# Designing a minibinder for the carbamoyl-phosphate synthase small chain

The binder covers a mostly helical surface of the carbamoyl-phosphate synthase small chain from Desulfovibrionaceae, possibly a single domain of that protein. The second and third helices of the 93-residue minibinder face this surface. Every structure and outcome here comes from computation, and none has been tested in the laboratory.

Target sequence: MAADERAELQSLSRDELLDVFEGGLFELVTEGKEYSDLLEMTLALGIKSFMRDKLAGLDSEELIEMFLDSERVVVELVDYAAEQGLLDEE

Starting binder: MSYAEFLEMLLRILEEVANKIVKTLKKRGDPKQAKDVKEMAFNLQIAIESGNPEIVEMAQELFKQVIEKYRDVLSDVMTDEEIEETIRRVMAN

The two are predicted to dock like this:
Amino acid sequence: MAADERAELQSLSRDELLDVFEGGLFELVTEGKEYSDLLEMTLALGIKSFMRDKLAGLDSEELIEMFLDSERVVVELVDYAAEQGLLDEE
Amino acid sequence: MSYAEFLEMLLRILEEVANKIVKTLKKRGDPKQAKDVKEMAFNLQIAIESGNPEIVEMAQELFKQVIEKYRDVLSDVMTDEEIEETIRRVMAN
Repeated sequence: MAADERAELQSLSRDELLDVFEGGLFELVTEGKEYSDLLEMTLALGIKSFMRDKLAGLDSEELIEMFLDSERVVVELVDYAAEQGLLDEE
Repeated sequence: MSYAEFLEMLLRILEEVANKIVKTLKKRGDPKQAKDVKEMAFNLQIAIESGNPEIVEMAQELFKQVIEKYRDVLSDVMTDEEIEETIRRVMAN
């Protein structure tokens, strides 16, 4: 199970890994909400920019370990969502 | 004008336009759309600050679309000529 997931991630280029992370963040932020197309498009662009800047110093192995360490990934996603004001729990 | 100077101008325009739209929407009693505009402006700001030409180009197009979506709101505080000039500046290379 974990070995299969690691092997799949190891087959990805760094750019592909970043796309996986960006997709995960987008799904978390948009879960249970309806967005206009324009709001979605700007959000997707902002997520792409933020995650690439935040993860700029990590190589593929570091990205894979970060992805498999769900606690660390969740912290980064929650921090981004809080900065966007998208979390309803104030 | 250098690219860095262009990006600074673009960020300044984004702040000014977004603030006009948000303030007007709040006056009209539409805080939901005002929140949406704040979110869009924040994400566009992040994209422009990246300095990546491909990402900035996408941000320029989306910013133009934000201006067009809220043109009637902007018309409360800007002339049509001012709005068109703003779009021309946003889309300059």

Each trial mutates the running best, initially the starting binder, and is compared with it. Mutations are always in the binder, and target residues are labelled as such.

## Between the two binder helices

Trial 1. What does L44→A + L62→Q do? Binder L44 touches target T42, and binder L62 rests against target M41, T42 and L45.

Prediction: The pair is severely damaging, and no reliable binding arrangement emerges. Shrinking one leucine and making the other polar probably strips nonpolar support from the interface, though either could be responsible.

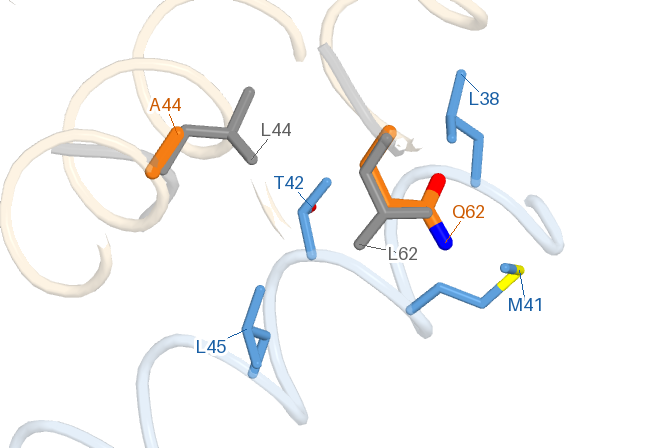
L44→A + L62→Q overlaid on the earlier pose near target M41, T42 and L45, with old side chains gray, new ones orange and target residues blue. Each close-up shows one of several predicted models, with close polar atoms joined by dashes; only those that persist from model to model count as bonds in the text.

## The flanks of the interface

Trial 2. How does E39→M + F42→R fare? Binder E39 only grazes target Y35 and L39, as binder F42 does target Q84.

Prediction: It is superior by the score and becomes the running best. The methionine settles against target Y35 and L39, the arginine hydrogen-bonds to the backbone of target Q84, and binder K35 gains a salt bridge to target D88. Both new side chains plausibly suit their neighbours better, but the credit cannot be divided.

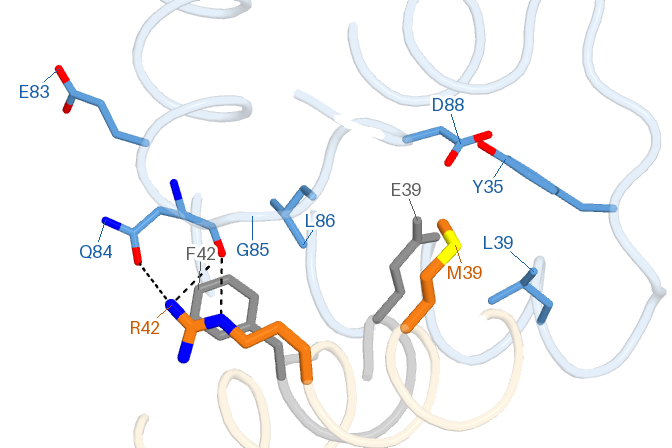
E39→M + F42→R beside target Y35, L39 and Q84.

Trial 3. What follows from K35→R + I55→H + Q65→K? Binder K35 pairs with target D88, binder I55 touches target L45, K48 and S49, and binder Q65 meets target L38.

Prediction: The combination is advantageous and is carried forward. The arginine pairs with target E90, the lysine still meets target L38, and the histidine keeps the isoleucine's partners while hydrogen-bonding to target S49. Binder R42 loses its backbone bond. The new polar contacts may help, but no mutation is isolated.

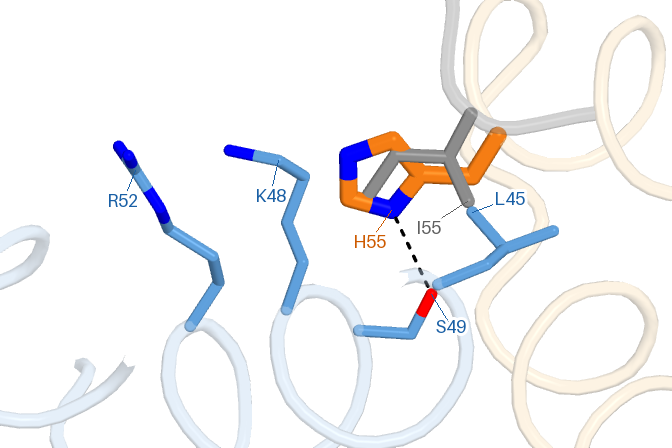
I55→H among target L45, K48, S49 and R52.

Trial 4. What about H55→F? Binder H55 lies against target L45, K48 and S49, with a hydrogen bond to the serine.

Prediction: The swap is tolerated, scoring about the same, and histidine stays. Phenylalanine keeps those neighbours and reaches target R52 but cannot make the hydrogen bond. That bond seems dispensable when another ring covers the patch.

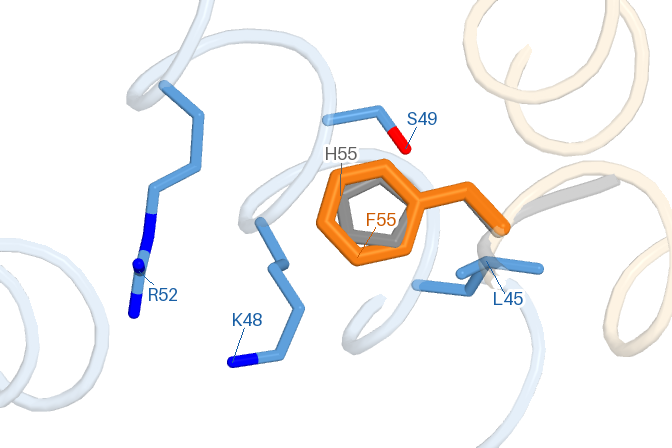
H55→F with target L45, K48, S49 and R52.

## Helix 2 and its surroundings

Trial 5. What is the effect of N43→R? Binder N43 sits against target T42, L43 and G46.

Prediction: This variant is far inferior by the score, with no dependable placement on the target. A long, charged side chain probably fits poorly in this close, largely nonpolar spot.

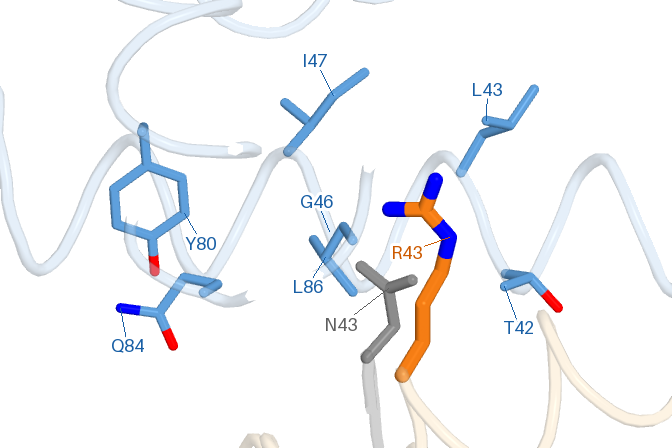
N43→R near target T42, L43, G46 and L86.

Trial 6. Where does M39→Q + K69→T lead? Binder M39 contacts target Y35, L39 and L43, and binder K69 contacts target L38.

Prediction: The pair is damaging and is dropped. Threonine still reaches target L38. Glutamine keeps target L39 and hydrogen-bonds to the backbone of target G85, but loses the tyrosine and the other leucine. The bond may not repay the lost nonpolar contact, although the threonine could also contribute.

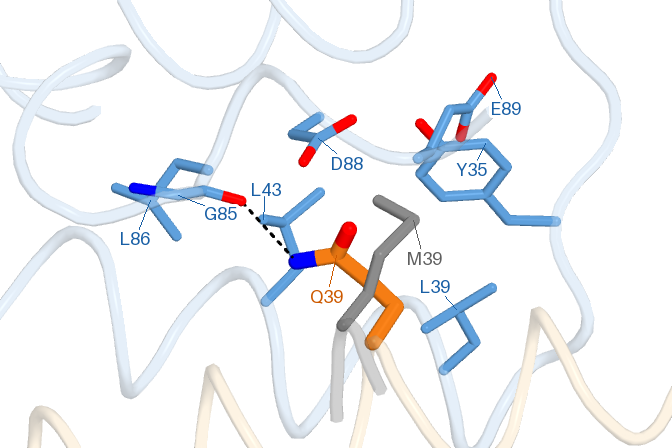
M39→Q with target Y35, L39, L43 and G85.

Trial 7. How does the design respond to I46→L + L62→I? Binder I46 touches target G46 and F50, while binder L62 touches target M41, T42 and L45.

Prediction: Both are tolerated together, leaving the running best unchanged. The new isoleucine keeps the same partners, and the new leucine adds target S49 and L86. Similar size and nonpolar character likely matter more here than branching.

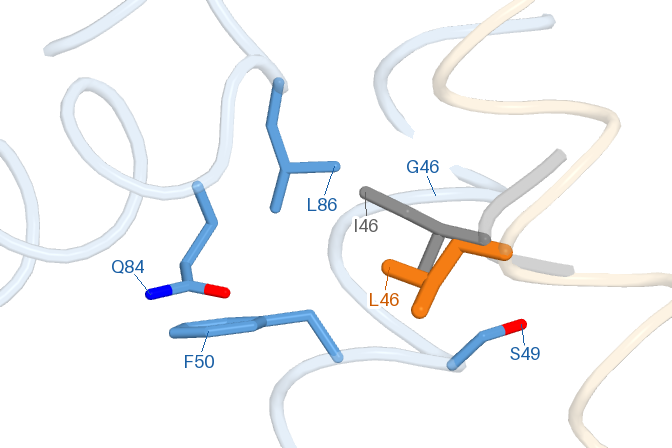
I46→L beside target G46, S49, F50 and L86.

Trial 8. What comes of N43→A + N52→D? Binder N43 meets target T42, L43 and G46, while binder N52, in a loop, has no lasting target contact.

Prediction: The result is inferior by the score. Aspartate forms a salt bridge with target R52, but alanine retains only target L43. Underfilling binder position 43 may cost more than the bridge offers, though the effects are not separated.

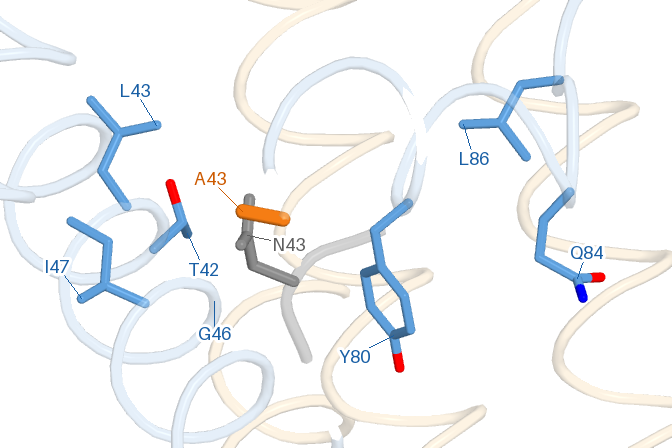
N43→A near target T42, L43 and G46.

Trial 9. What happens with M39→K + I46→Y? Binder M39 lies on target Y35, L39 and L43, and binder I46 on target G46 and F50.

Prediction: Together they are damaging. Lysine keeps target L39 and pairs with target D88, while tyrosine touches target F50 and Q84. Again a polar bond replaces some of the methionine's nonpolar contact, which may explain the decline, as might the tyrosine's bulk.

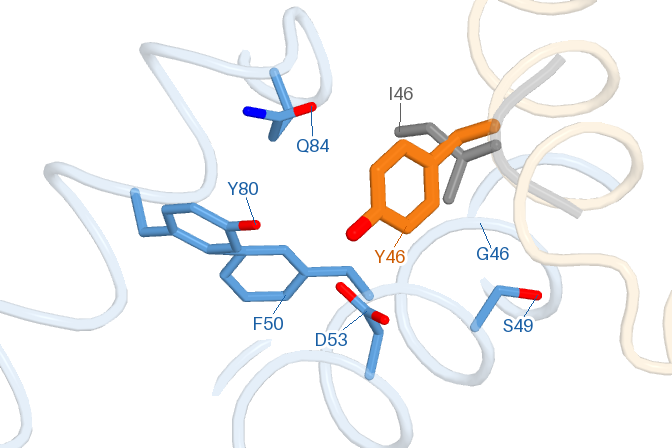
I46→Y with target G46, F50 and Q84.

## Around target L45

Trial 10. How does A47→L + L62→D turn out? Binder A47 touches target L45, which binder L62 also contacts, along with target M41 and T42.

Prediction: The variant is far inferior by the score and yields no credible complex. Leucine may crowd the alanine's space, and aspartate would put a charge against nonpolar side chains. Either could suffice.

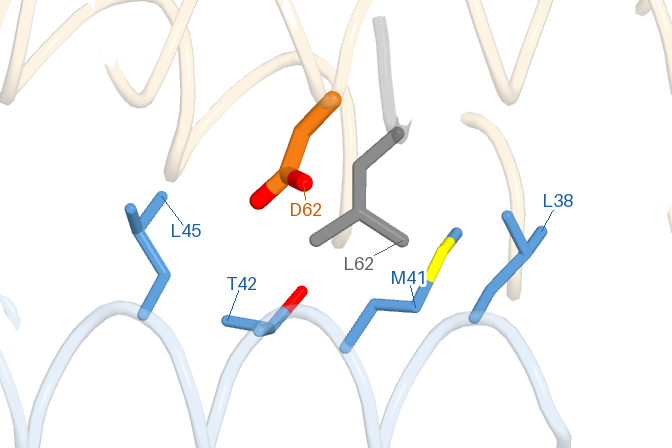
L62→D near target M41, T42 and L45.

## Where helix 2 meets target Q84 and L86

Trial 11. What does R35→S + R42→P + N43→E bring? Binder R35 pairs with target E90, binder R42 brushes target Q84, and binder N43 contacts target T42, L43 and G46.

Prediction: The set is damaging, and the binder shifts position. Serine loses the salt bridge, proline still only brushes target Q84, and glutamate loses target L43. Proline may also strain the helix, so several causes are plausible.

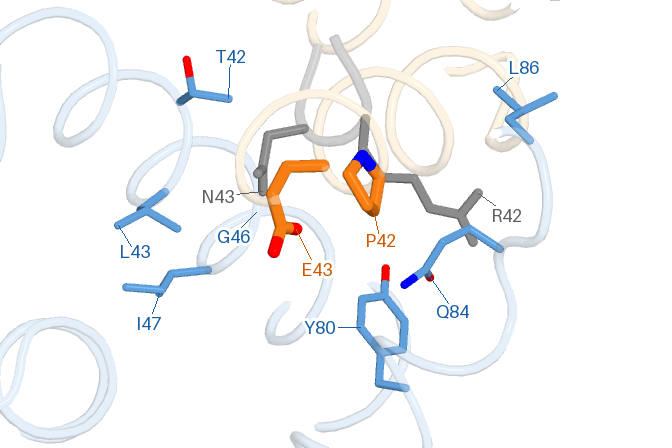
R42→P + N43→E around target T42, G46 and Q84.

Trial 12. What does I46→L do alone? Binder I46 rests on target G46 and F50.

Prediction: It is tolerated, with essentially no change, and isoleucine stays. Leucine touches target L86 instead, and binder M39 picks up target L87. The position appears to accept either side chain without depending on one particular partner.

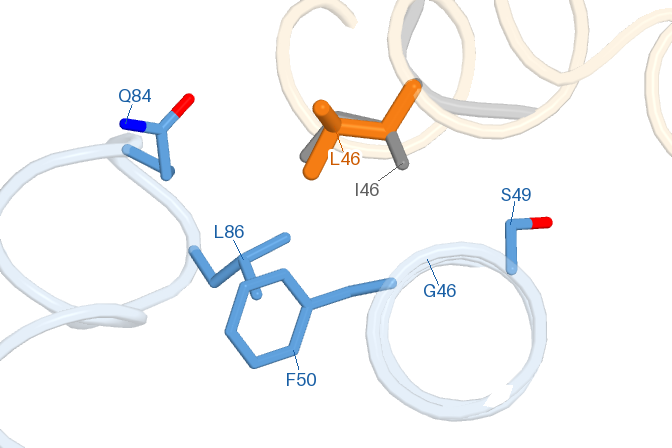
I46→L near target G46, F50 and L86.

Trial 13. What results from N43→L? Binder N43 touches target T42, L43 and G46.

Prediction: This design is far superior by the score and becomes the running best. Leucine nestles against target T42, L43 and L86. Binder R42 now touches target L86 too, and hydrogen-bonds to both the backbone and side chain of target Q84. Leucine is close to asparagine in size but nonpolar, so it probably fits between the target leucines better and may steady the neighbouring arginine.

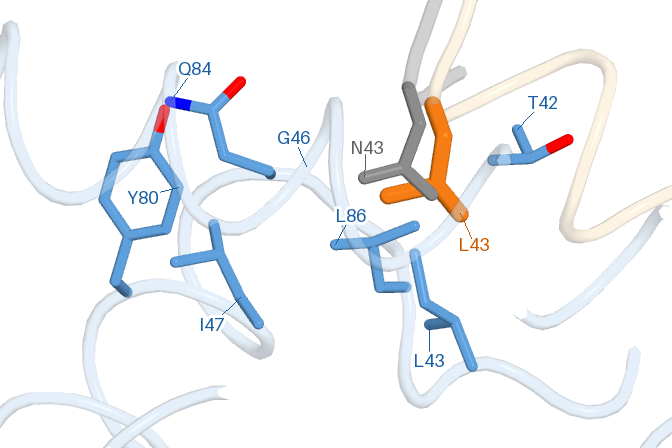
N43→L among target T42, L43, Q84 and L86.

## Helix 3 and its partners on helix 2

Trial 14. How does R42→Y + A59→L + L62→K perform? Binder R42 bonds to target Q84 and touches target L86. Binder A59 skims target L45, and binder L62 contacts target M41 and L45.

Prediction: The trio is severely damaging, leaving the binder without a convincing position. Lost arginine bonds, crowding at binder position 59 and a charge at 62 are all possible causes.

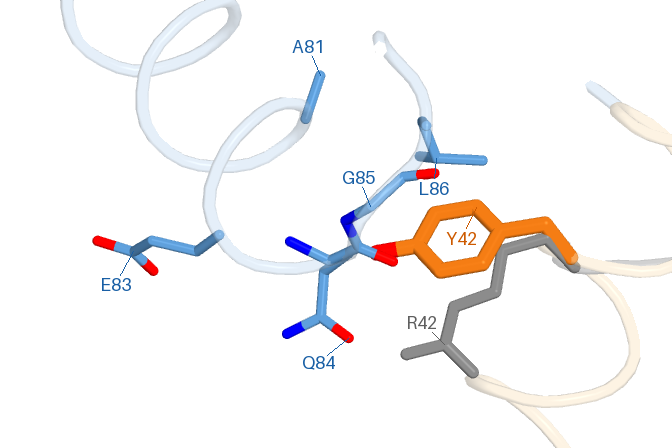
R42→Y overlaid on the earlier pose near target Q84, G85 and L86.

Trial 15. What about A59→R by itself? Binder A59 makes only faint contact with target L45.

Prediction: It is far inferior by the score, and no trustworthy complex is modelled. This site probably has little room for a large side chain, which would also fit the result with leucine. Faint contact need not mean free space.

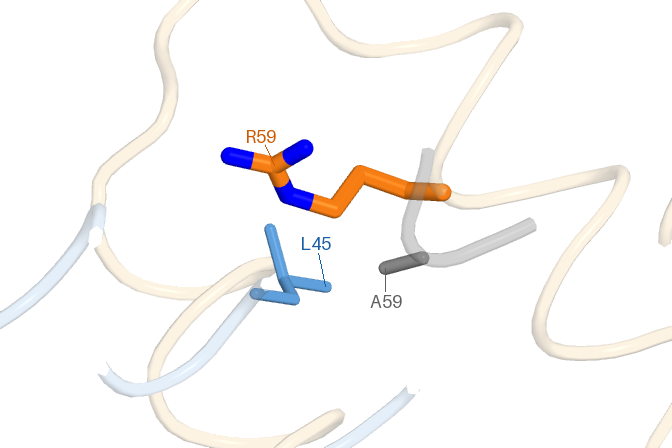
A59→R overlaid on the earlier pose beside target L45.

Trial 16. What is the outcome of I46→A + M58→E? Binder I46 now touches target Q84 and L86, and binder M58 lies against target L45 and K48.

Prediction: The pair is strongly damaging. Glutamate keeps target L45 and forms a salt bridge with target K48, but alanine loses target L86, and binder R42 loses its bonds to target Q84. Reduced nonpolar bulk at either site could be the cause.

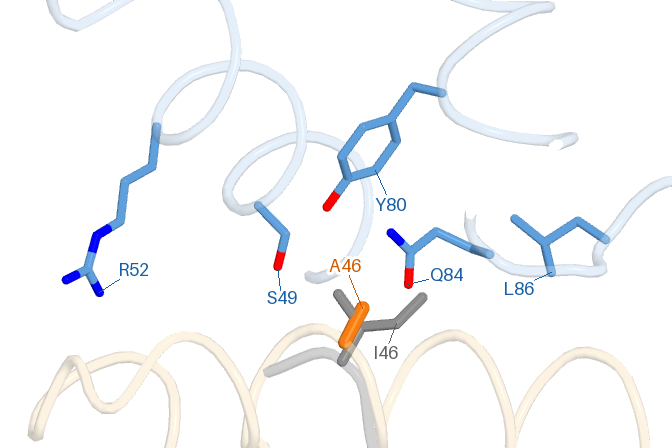
I46→A near target Q84 and L86.

## Along helix 2

Trial 17. How does K38→N fare? Binder K38 has no persistent contact with the target.

Prediction: The mutation is strongly damaging. Asparagine has no persistent contact either, while binder R42 and I46 both lose target L86. The contacts do not readily explain so large a decline. Asparagine's weaker helix preference or lost attraction to nearby target glutamates might contribute.

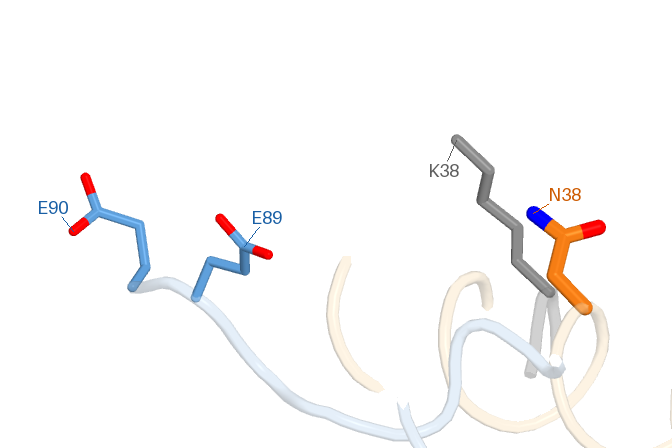
K38→N with target E89 and E90.

Trial 18. What does L43→G do? Binder L43 sits against target T42, L43 and L86.

Prediction: The variant is far inferior by the score. Glycine only skims target T42, L43 and G46, and binder S50 and H55 lose target R52. Removing the side chain likely leaves a gap and loosens the helix.

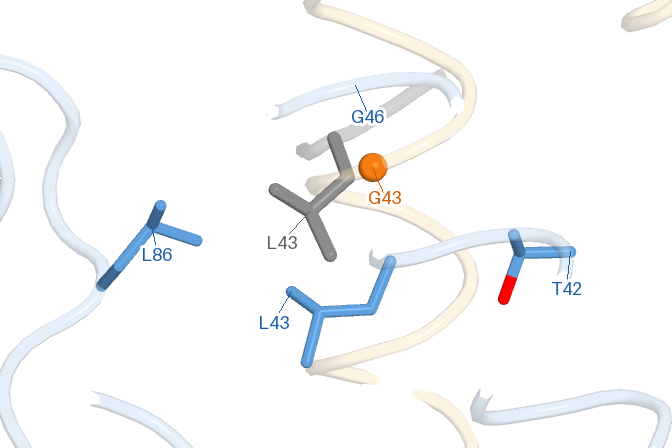
L43→G near target T42, L43, G46 and L86.

## What this target wants from a binder

The overall best design comes from trial 13 and carries K35→R + E39→M + F42→R + N43→L + I55→H + Q65→K. It is far superior to the start by the score, and its interface is predicted with confidence.

Final binder: MSYAEFLEMLLRILEEVANKIVKTLKKRGDPKQARDVKMMARLLQIAIESGNPEHVEMAQELFKKVIEKYRDVLSDVMTDEEIEETIRRVMAN

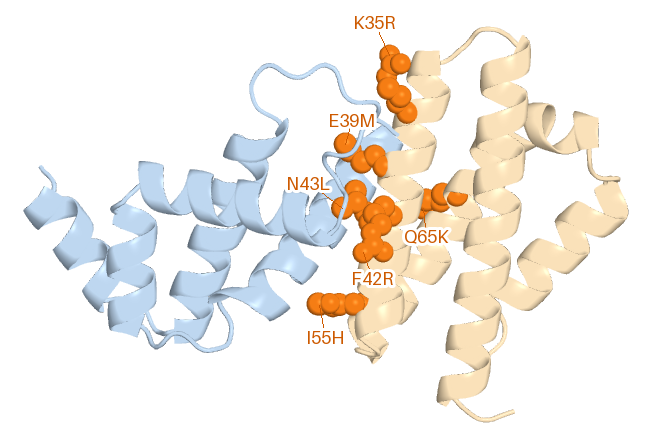
The final complex, with the target pale blue, the binder pale orange and side chains that differ from the start as orange spheres.

The predictions favor nonpolar cover over target L38, L39, M41, T42 and L45, supplied largely by binder M39, M40, L44, A47, M58, L62 and V66. The clearest preference is for leucine at binder position 43, against target T42, L43 and L86. Binder positions 46 and 62 accept leucine or isoleucine, 55 accepts histidine or phenylalanine, and 59 appears to need a small residue such as alanine.

At the rim, the favored design has binder R42 hydrogen-bonding to target Q84 and binder H55 to target R52. Binder K38 is worth keeping despite its lack of steady contact.

The predictions disfavor arginine at binder positions 43 and 59, glycine at 43 and asparagine at 38. With less certainty, since other mutations came along, they also disfavor polar or charged replacements at 39, 58 and 62, and alanine at 43, 44 or 46. Variants that gain a salt bridge while giving up nonpolar contact are repeatedly predicted to fare worse.